The target was ElaA, a bacterial protein. The site lay across several of its helices, strands and loops, and included a glycine-rich loop with accessible backbone groups, a hydrophobic patch and a number of polar side chains.

Target sequence: MNWSLKPWSELSTDELYELLALRAEVFVVEQTCPFQDLDGLDRQEGVWHLLGWQEGKLAAYARLMAPGISDEQGSAIGRVVTSPARRGAGLGHQLLEEAVRHCRARWPDHSIWLGAQAHLQGFYGQHGFVTEGEGYIEDDIPHIGMRRG

Starting design, a helical minibinder of 94 residues: SMEELLKEVSEDQVKVIKKLAKVSKKDREKFLDDELEIQKEKFASRPFAKLISRLLESYYRYLKRNIKEDLSDEELEEKLINNLKDYIFDFFIQ

Folding the sequences together gives this model.
Amino acid sequence: MNWSLKPWSELSTDELYELLALRAEVFVVEQTCPFQDLDGLDRQEGVWHLLGWQEGKLAAYARLMAPGISDEQGSAIGRVVTSPARRGAGLGHQLLEEAVRHCRARWPDHSIWLGAQAHLQGFYGQHGFVTEGEGYIEDDIPHIGMRRG
Amino acid sequence: SMEELLKEVSEDQVKVIKKLAKVSKKDREKFLDDELEIQKEKFASRPFAKLISRLLESYYRYLKRNIKEDLSDEELEEKLINNLKDYIFDFFIQ
Repeated sequence: MNWSLKPWSELSTDELYELLALRAEVFVVEQTCPFQDLDGLDRQEGVWHLLGWQEGKLAAYARLMAPGISDEQGSAIGRVVTSPARRGAGLGHQLLEEAVRHCRARWPDHSIWLGAQAHLQGFYGQHGFVTEGEGYIEDDIPHIGMRRG
Repeated sequence: SMEELLKEVSEDQVKVIKKLAKVSKKDREKFLDDELEIQKEKFASRPFAKLISRLLESYYRYLKRNIKEDLSDEELEEKLINNLKDYIFDFFIQ
């Protein structure tokens, strides 16, 4: 895996196309979730794009947001996706490790927040996340907020 | 619970993978097509049936890609069994 972290202004047009294509493939096509994925945050200052490359193909992506953009207290990890073609080799663990590492490096004095599918609490717990708040339903799937220091 | 349901799905896929490794290479794609429909029907009345169906459809596309790779039967079985847990996990990390 070859990892890069870039703000909007540093993304090439090819990189931008690939990350949006991967998000669409997973959220819209595979998960059939009709929502406005292009929510206006991708170009915003304080928003960073984490790209994971395998053999020249985009295999993993997450969007990292500075404190105050998505979460009032801390940074946020969202838009977490793995390529269906590349799954099954610890890819999700690597992605979250890199995301946490970058959030801690860039915003060391802030916690990290994410919204998780409730059945993944154990996975995020392995990465230091603890549940926060009450659960909610999104797309008929239970979700819960999670935070780490 | 979802964790128990996914364990049951996973155990079924281990059985499918072991059978797949014994199917002749020319027949594997049809075997997978048939097995996908059996698996979708098995879980159709369970909680989260739509989500499980999407997982199975995604996983069987992945299986179809792997049967086309230059792998021995033993290499294929080992790869697919070793990767199954992580595949399911990576599907749900979103």

The starting binder engaged ElaA mainly through helix 3, helix 4 and its C-terminal tail. In each round a script altered the incumbent, meaning the best design so far. All structures and binding outcomes here were predicted by computer, and none was measured.

## Round 1: position 48

The change p.Phe48Leu was predicted to be neutral, so the starting design stayed. In a binder loop, Phe48 had rested against target Pro142, whereas leucine touched target Asp140. Elsewhere, the backbone of binder Ile93 lost its hydrogen bond to target Tyr124. An aromatic ring did not appear essential at position 48.

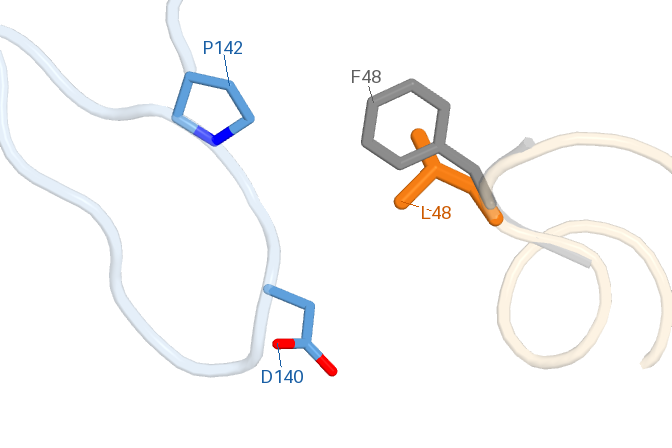
Binder p.Phe48Leu near target Asp140 and Pro142, with the old side chain gray, the new one orange and target residues blue. Only one of the repeated predictions is pictured each time, with dashes for its possible hydrogen bonds; the description keeps to bonds found in a majority of the models.

## Round 2: positions 2 and 90

With p.Met2Thr + p.Asp90Ser, computed binding went down sharply, and the pair was discarded. Binder Met2, in helix 1, had touched target His119. Binder Asp90, in helix 4, had lain against target Thr82 and Arg87, hydrogen bonding to the backbone of target Gly88 and Gly92. The variant could not be placed reliably. Glycine-rich loops often cradle anions with their backbone NH groups, so losing the carboxylate was a plausible cause, although neither change was tested alone.

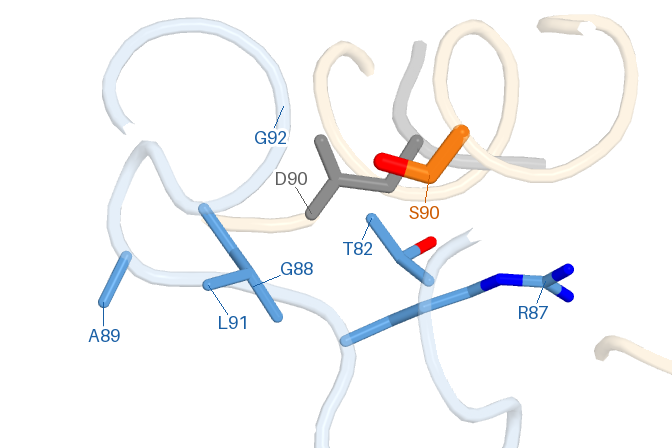
Binder p.Asp90Ser beside target Thr82, Arg87, Gly88 and Gly92.

## Round 3: positions 65 and 91

The pair p.Arg65His + p.Phe91Arg ranked far worse than the incumbent. Binder Arg65, in helix 3, had reached the backbone of target Pro84 with a hydrogen bond and touched target Ala85. Binder Phe91, in helix 4, had nestled against target Glu30, Gln31 and Arg87. No dependable complex emerged. Histidine may have been too short, or the new arginine may have been repelled by target Arg87.

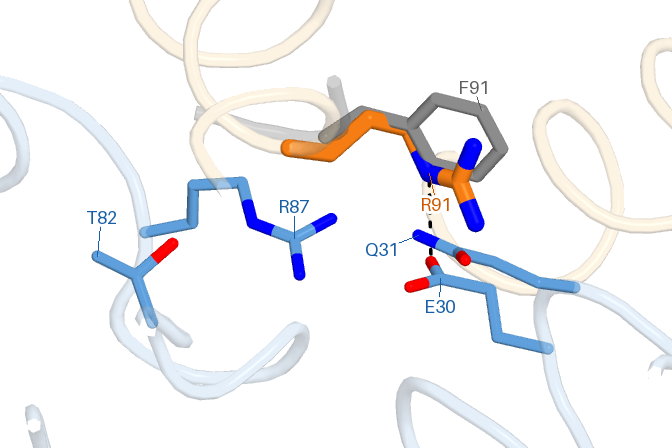
Binder p.Phe91Arg among target Glu30, Gln31, Thr82 and Arg87.

## Round 4: positions 54 and 90

The calculation strongly disfavored p.Arg54Ile + p.Asp90Asn, and neither was kept. Binder Arg54, in helix 3, had hydrogen bonded to target Thr32 and the backbone of target Gln31, which an isoleucine side chain cannot do. Asparagine preserved the size of binder Asp90 but removed its charge. Either loss could have mattered, and the variant's placement was too uncertain to tell.

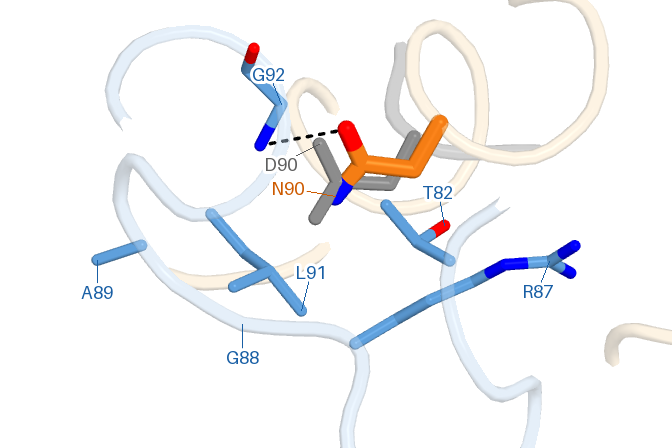
Binder p.Asp90Asn with target Thr82, Arg87, Gly88 and Gly92.

## Round 5: position 3

Computed binding held steady with p.Glu3Asp, leaving the incumbent in place. This helix 1 residue only grazed target His119 before and after, so shortening it while keeping the charge probably disturbed little.

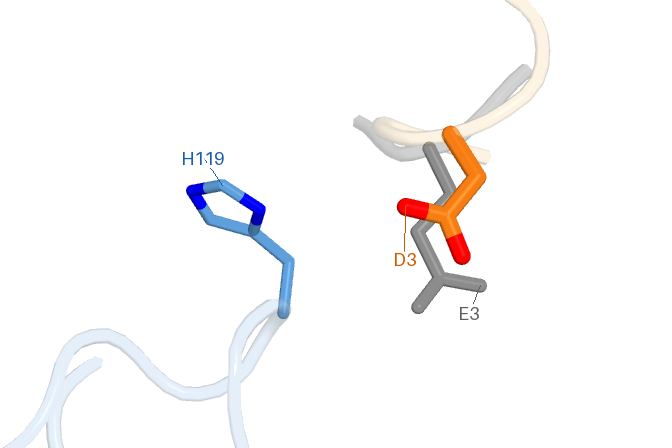
Binder p.Glu3Asp near target His119.

## Round 6: positions 91 and 92

The combination p.Phe91Thr + p.Phe92Val was expected to reduce affinity greatly and was dropped. Binder Phe91 had covered target Glu30, Gln31 and Arg87, while its neighbor Phe92 met target His119 and Leu120. The prediction gave no trustworthy arrangement for the variant. Both replacements were smaller and beta-branched, so they may have cost contact surface and also weakened the end of helix 4.

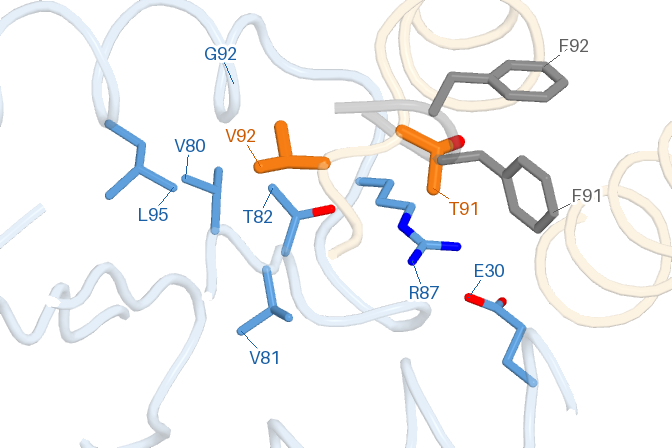
Binder p.Phe91Thr + p.Phe92Val laid onto the earlier design's pose, near target Glu30, Val80, Thr82 and Arg87.

## Round 7: positions 6 and 90

The variant p.Leu6Glu + p.Asp90Ser ranked worse and was set aside. Binder Leu6, in helix 1, had only skimmed target His119, whereas binder Asp90 had bonded to the glycine-rich loop. As in round 2, a design with serine at 90 had no reliable bound position, again casting suspicion on the missing carboxylate. The contacts did not explain why this drop was smaller.

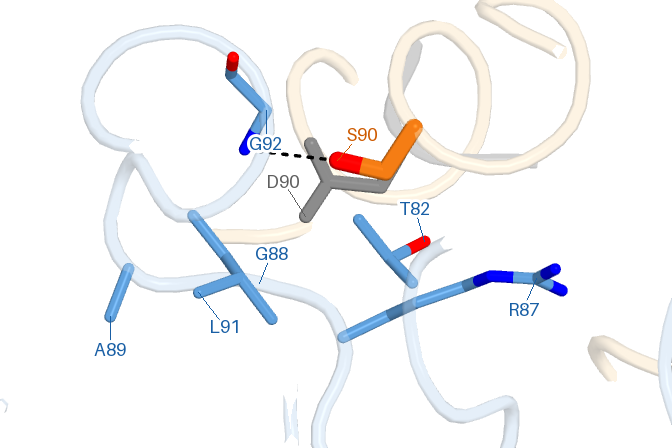
Binder p.Asp90Ser facing target Thr82, Arg87, Gly88 and Gly92.

## Round 8: positions 90 and 91

Together, p.Asp90Phe + p.Phe91Leu were predicted to be highly deleterious, and the incumbent stood. A bulky ring replaced the acid that had bonded to target Gly88 and Gly92, and leucine replaced the broad face against target Glu30, Gln31 and Arg87. Crowding, lost hydrogen bonds or poorer packing could have contributed, but the new geometry was unresolved.

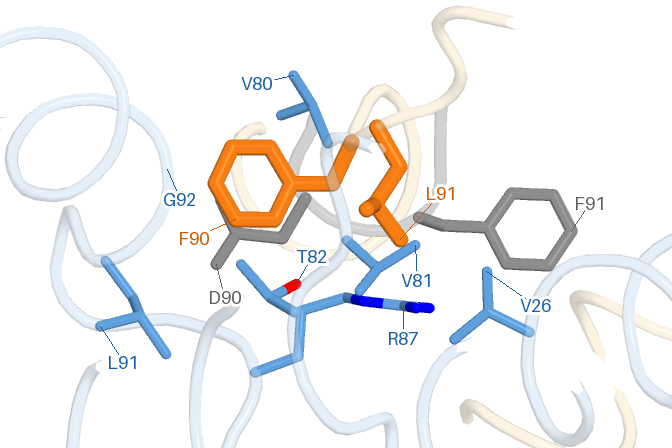
Binder p.Asp90Phe + p.Phe91Leu near target Val80, Thr82, Arg87 and Gly92.

## Round 9: position 51

The single change p.Leu51Ile ranked better and gave a new incumbent. Both the old and the new side chain, in binder helix 3, leaned on target Ile141. Moving the branch point may have improved the hydrophobic fit, though the unchanged contact offered no clear explanation.

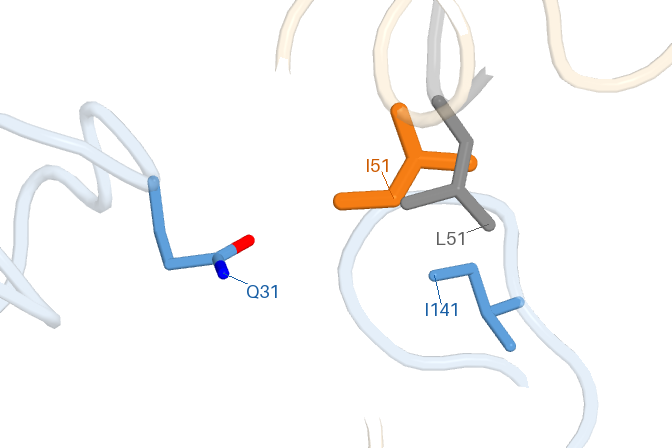
Binder p.Leu51Ile beside target Gln31 and Ile141.

## Round 10: positions 3 and 90

Adding p.Glu3Asp + p.Asp90Glu left computed binding about level, so the pair was not adopted. Binder residue 3 eased away from target His119. Binder Glu90 kept the hydrogen bonds to the backbone of target Gly88 and Gly92 and added one to target Leu91, but lost touch with target Thr82. Hydrogen bonds from binder Ser58 to target Arg87 and from binder Ile93 to target Tyr124 also disappeared. The loop seemed to accept a longer acid, with gains and losses perhaps cancelling.

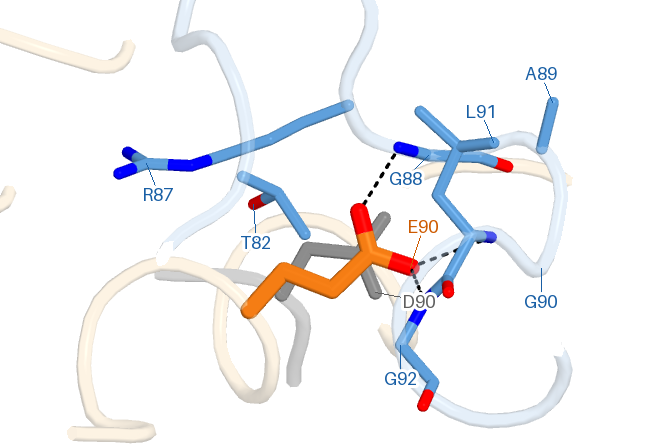
Binder p.Asp90Glu with target Thr82 and the stretch from Arg87 to Gly92.

## Round 11: positions 54 and 86

Computed binding fell steeply with p.Arg54Tyr + p.Asp86Val, which went no further. Binder Arg54 had hydrogen bonded to target Thr32. Binder Asp86, in helix 4, had touched target Gly88 and bonded to the backbone of target Gly90. Losing these polar links was a possible cause, but without a credible model of the complex or separate tests, neither change could be blamed.

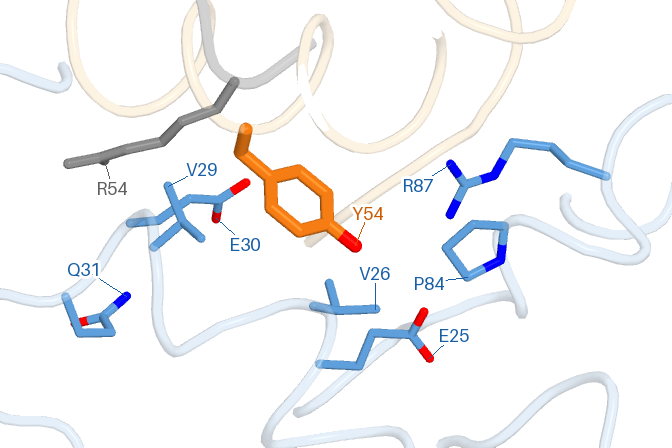
Binder p.Arg54Tyr near target Val26, Val29, Glu30 and Gln31.

## Round 12: positions 90 and 93

The calculation favored p.Asp90Glu + p.Ile93Leu, and both joined Ile51 in the incumbent. Binder Glu90 kept the bonds to target Gly88 and Gly92, reached target Leu91, and hydrogen bonded to target Thr82 through its side chain instead of its backbone. In the binder's tail, Leu93 still sat against target Val80 and Phe123, but gave up target Gly92 and Tyr124. Binder Gln94 gained a backbone-to-backbone hydrogen bond with target Val80, and binder Ile51 and Phe92 gained packing against target Gln31 and Gln117, respectively.

Since Glu90 had been part of a neutral pair in round 10, the benefit may have come from leucine or from the two settling in together.

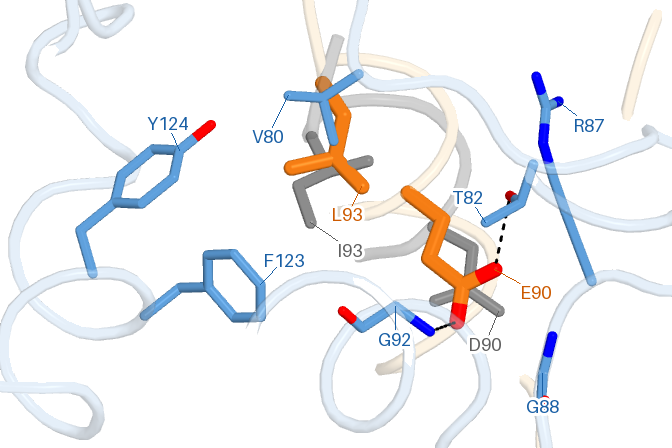
Binder p.Asp90Glu + p.Ile93Leu among target Val80, Thr82, Gly88, Gly92, Phe123 and Tyr124.

## Round 13: position 91

On its own, p.Phe91Thr ranked far worse, so phenylalanine stayed. It had lain against target Glu30, Gln31 and Arg87, with its backbone hydrogen bonded to that glutamine. With threonine, the binder found no convincing placement. This isolated position 91 as important, probably because a large ring can cover the carbon-rich stems of long polar side chains in a way threonine cannot.

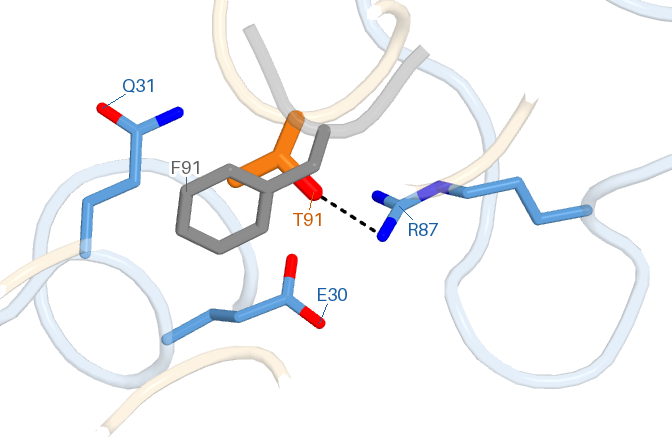
Binder p.Phe91Thr beside target Glu30, Gln31 and Arg87.

## Round 14: position 3

Tried on the updated incumbent, p.Glu3Asp was again predicted to be neutral and was not retained. Either acid made only glancing contact with target His119, consistent with a peripheral position.

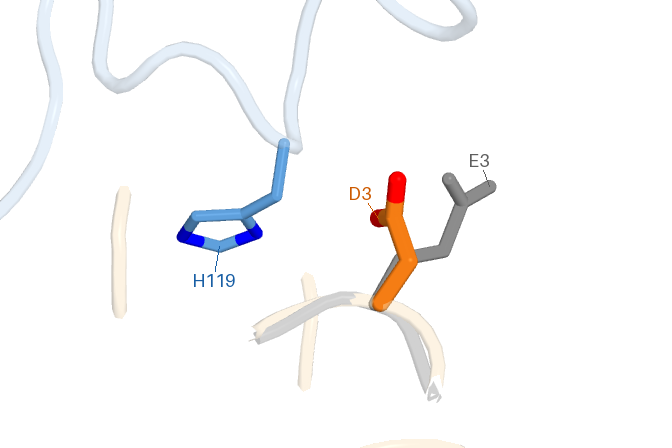
Binder p.Glu3Asp alongside target His119.

## Round 15: positions 48 and 89

The pair p.Phe48Tyr + p.Phe89Ile was expected to enhance affinity and was carried forward. Binder Phe48 had by now been touching target Ile141 and Pro142, and tyrosine kept only the proline contact. In helix 4, binder Phe89 had met target His93 and Phe123, whereas isoleucine met target Leu120 and Phe123. That shift toward the hydrophobic patch may have helped, but the two contributions could not be separated.

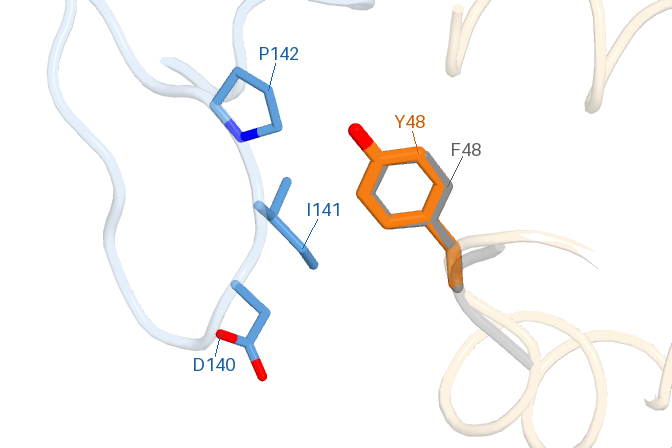
Binder p.Phe48Tyr near target Asp140, Ile141 and Pro142.

## Round 16: positions 87 and 93

Computed binding went down with p.Tyr87Phe + p.Leu93Ile, and the incumbent remained. Without its hydroxyl, binder residue 87 in helix 4 still lay against target Arg87 but no longer hydrogen bonded to it. Binder Ile93 added target Leu120 to its existing partners. Other contacts formed too, but binder Arg54, Glu90 and Gln94 lost hydrogen bonds to target Thr32, Thr82 and Gln117, respectively. These losses may have outweighed the gains, with either change potentially responsible.

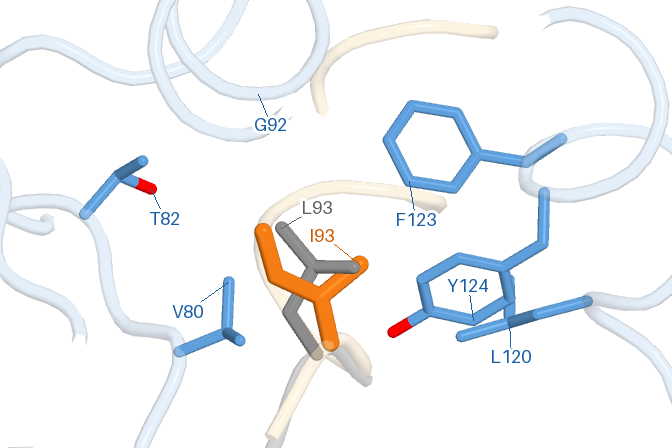
Binder p.Leu93Ile among target Val80, Leu120, Phe123 and Tyr124.

## Round 17: position 83

The ranking was essentially unmoved by p.Asn83Glu, so asparagine was kept. Both side chains, in binder helix 4, touched target Gly88, and the added charge apparently found no new partner.

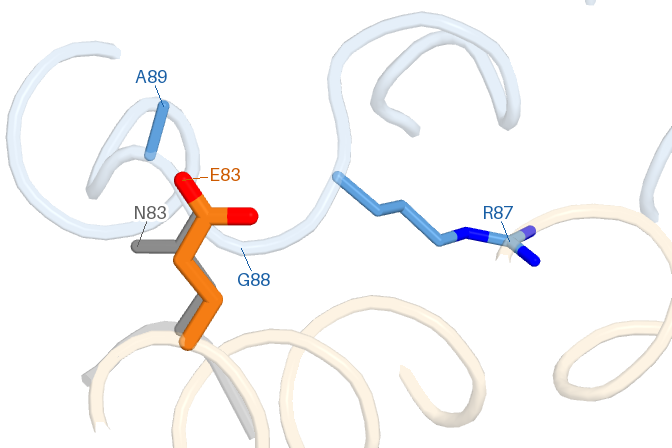
Binder p.Asn83Glu beside target Arg87, Gly88 and Ala89.

## The resulting design and its lessons

The best design was the incumbent from round 15, carrying p.Phe48Tyr + p.Leu51Ile + p.Phe89Ile + p.Asp90Glu + p.Ile93Leu. It ranked far better than the start, and its interface was predicted with confidence.

Final sequence: SMEELLKEVSEDQVKVIKKLAKVSKKDREKFLDDELEIQKEKFASRPYAKIISRLLESYYRYLKRNIKEDLSDEELEEKLINNLKDYIIEFFLQ

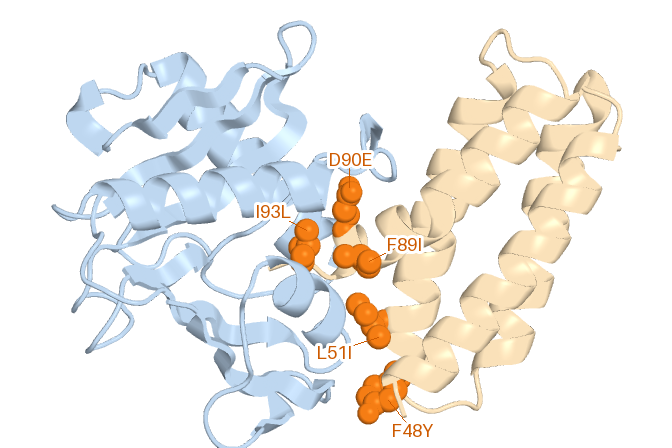
The whole final complex, with the target pale blue, the binder pale orange and side chains that differ from the start as orange spheres.

The predictions favored an interface centered on the end of binder helix 4, with an acid at 90 facing the target's glycine-rich loop and phenylalanine at 91 against target Glu30, Gln31 and Arg87. Around these, they favored hydrophobic binder residues: Ile89, Phe92 and Leu93 over the patch formed by target Val80, Leu120 and Phe123, and Ile51 against target Ile141. Of the adopted changes, only Ile51 was favored alone, since Glu90 arrived with Leu93 and Ile89 with Tyr48.

The preferred design also kept hydrogen bonds from binder Arg54, Ser58, Arg65 and Tyr87, and a salt bridge from binder Arg61 to target Glu30, though none was tested in isolation. Binder positions 3, 48 and 83 tolerated the replacements tried. The calculation argued most consistently against an uncharged residue at 90 or loss of the ring at 91, and, on paired changes alone, against replacing Arg54.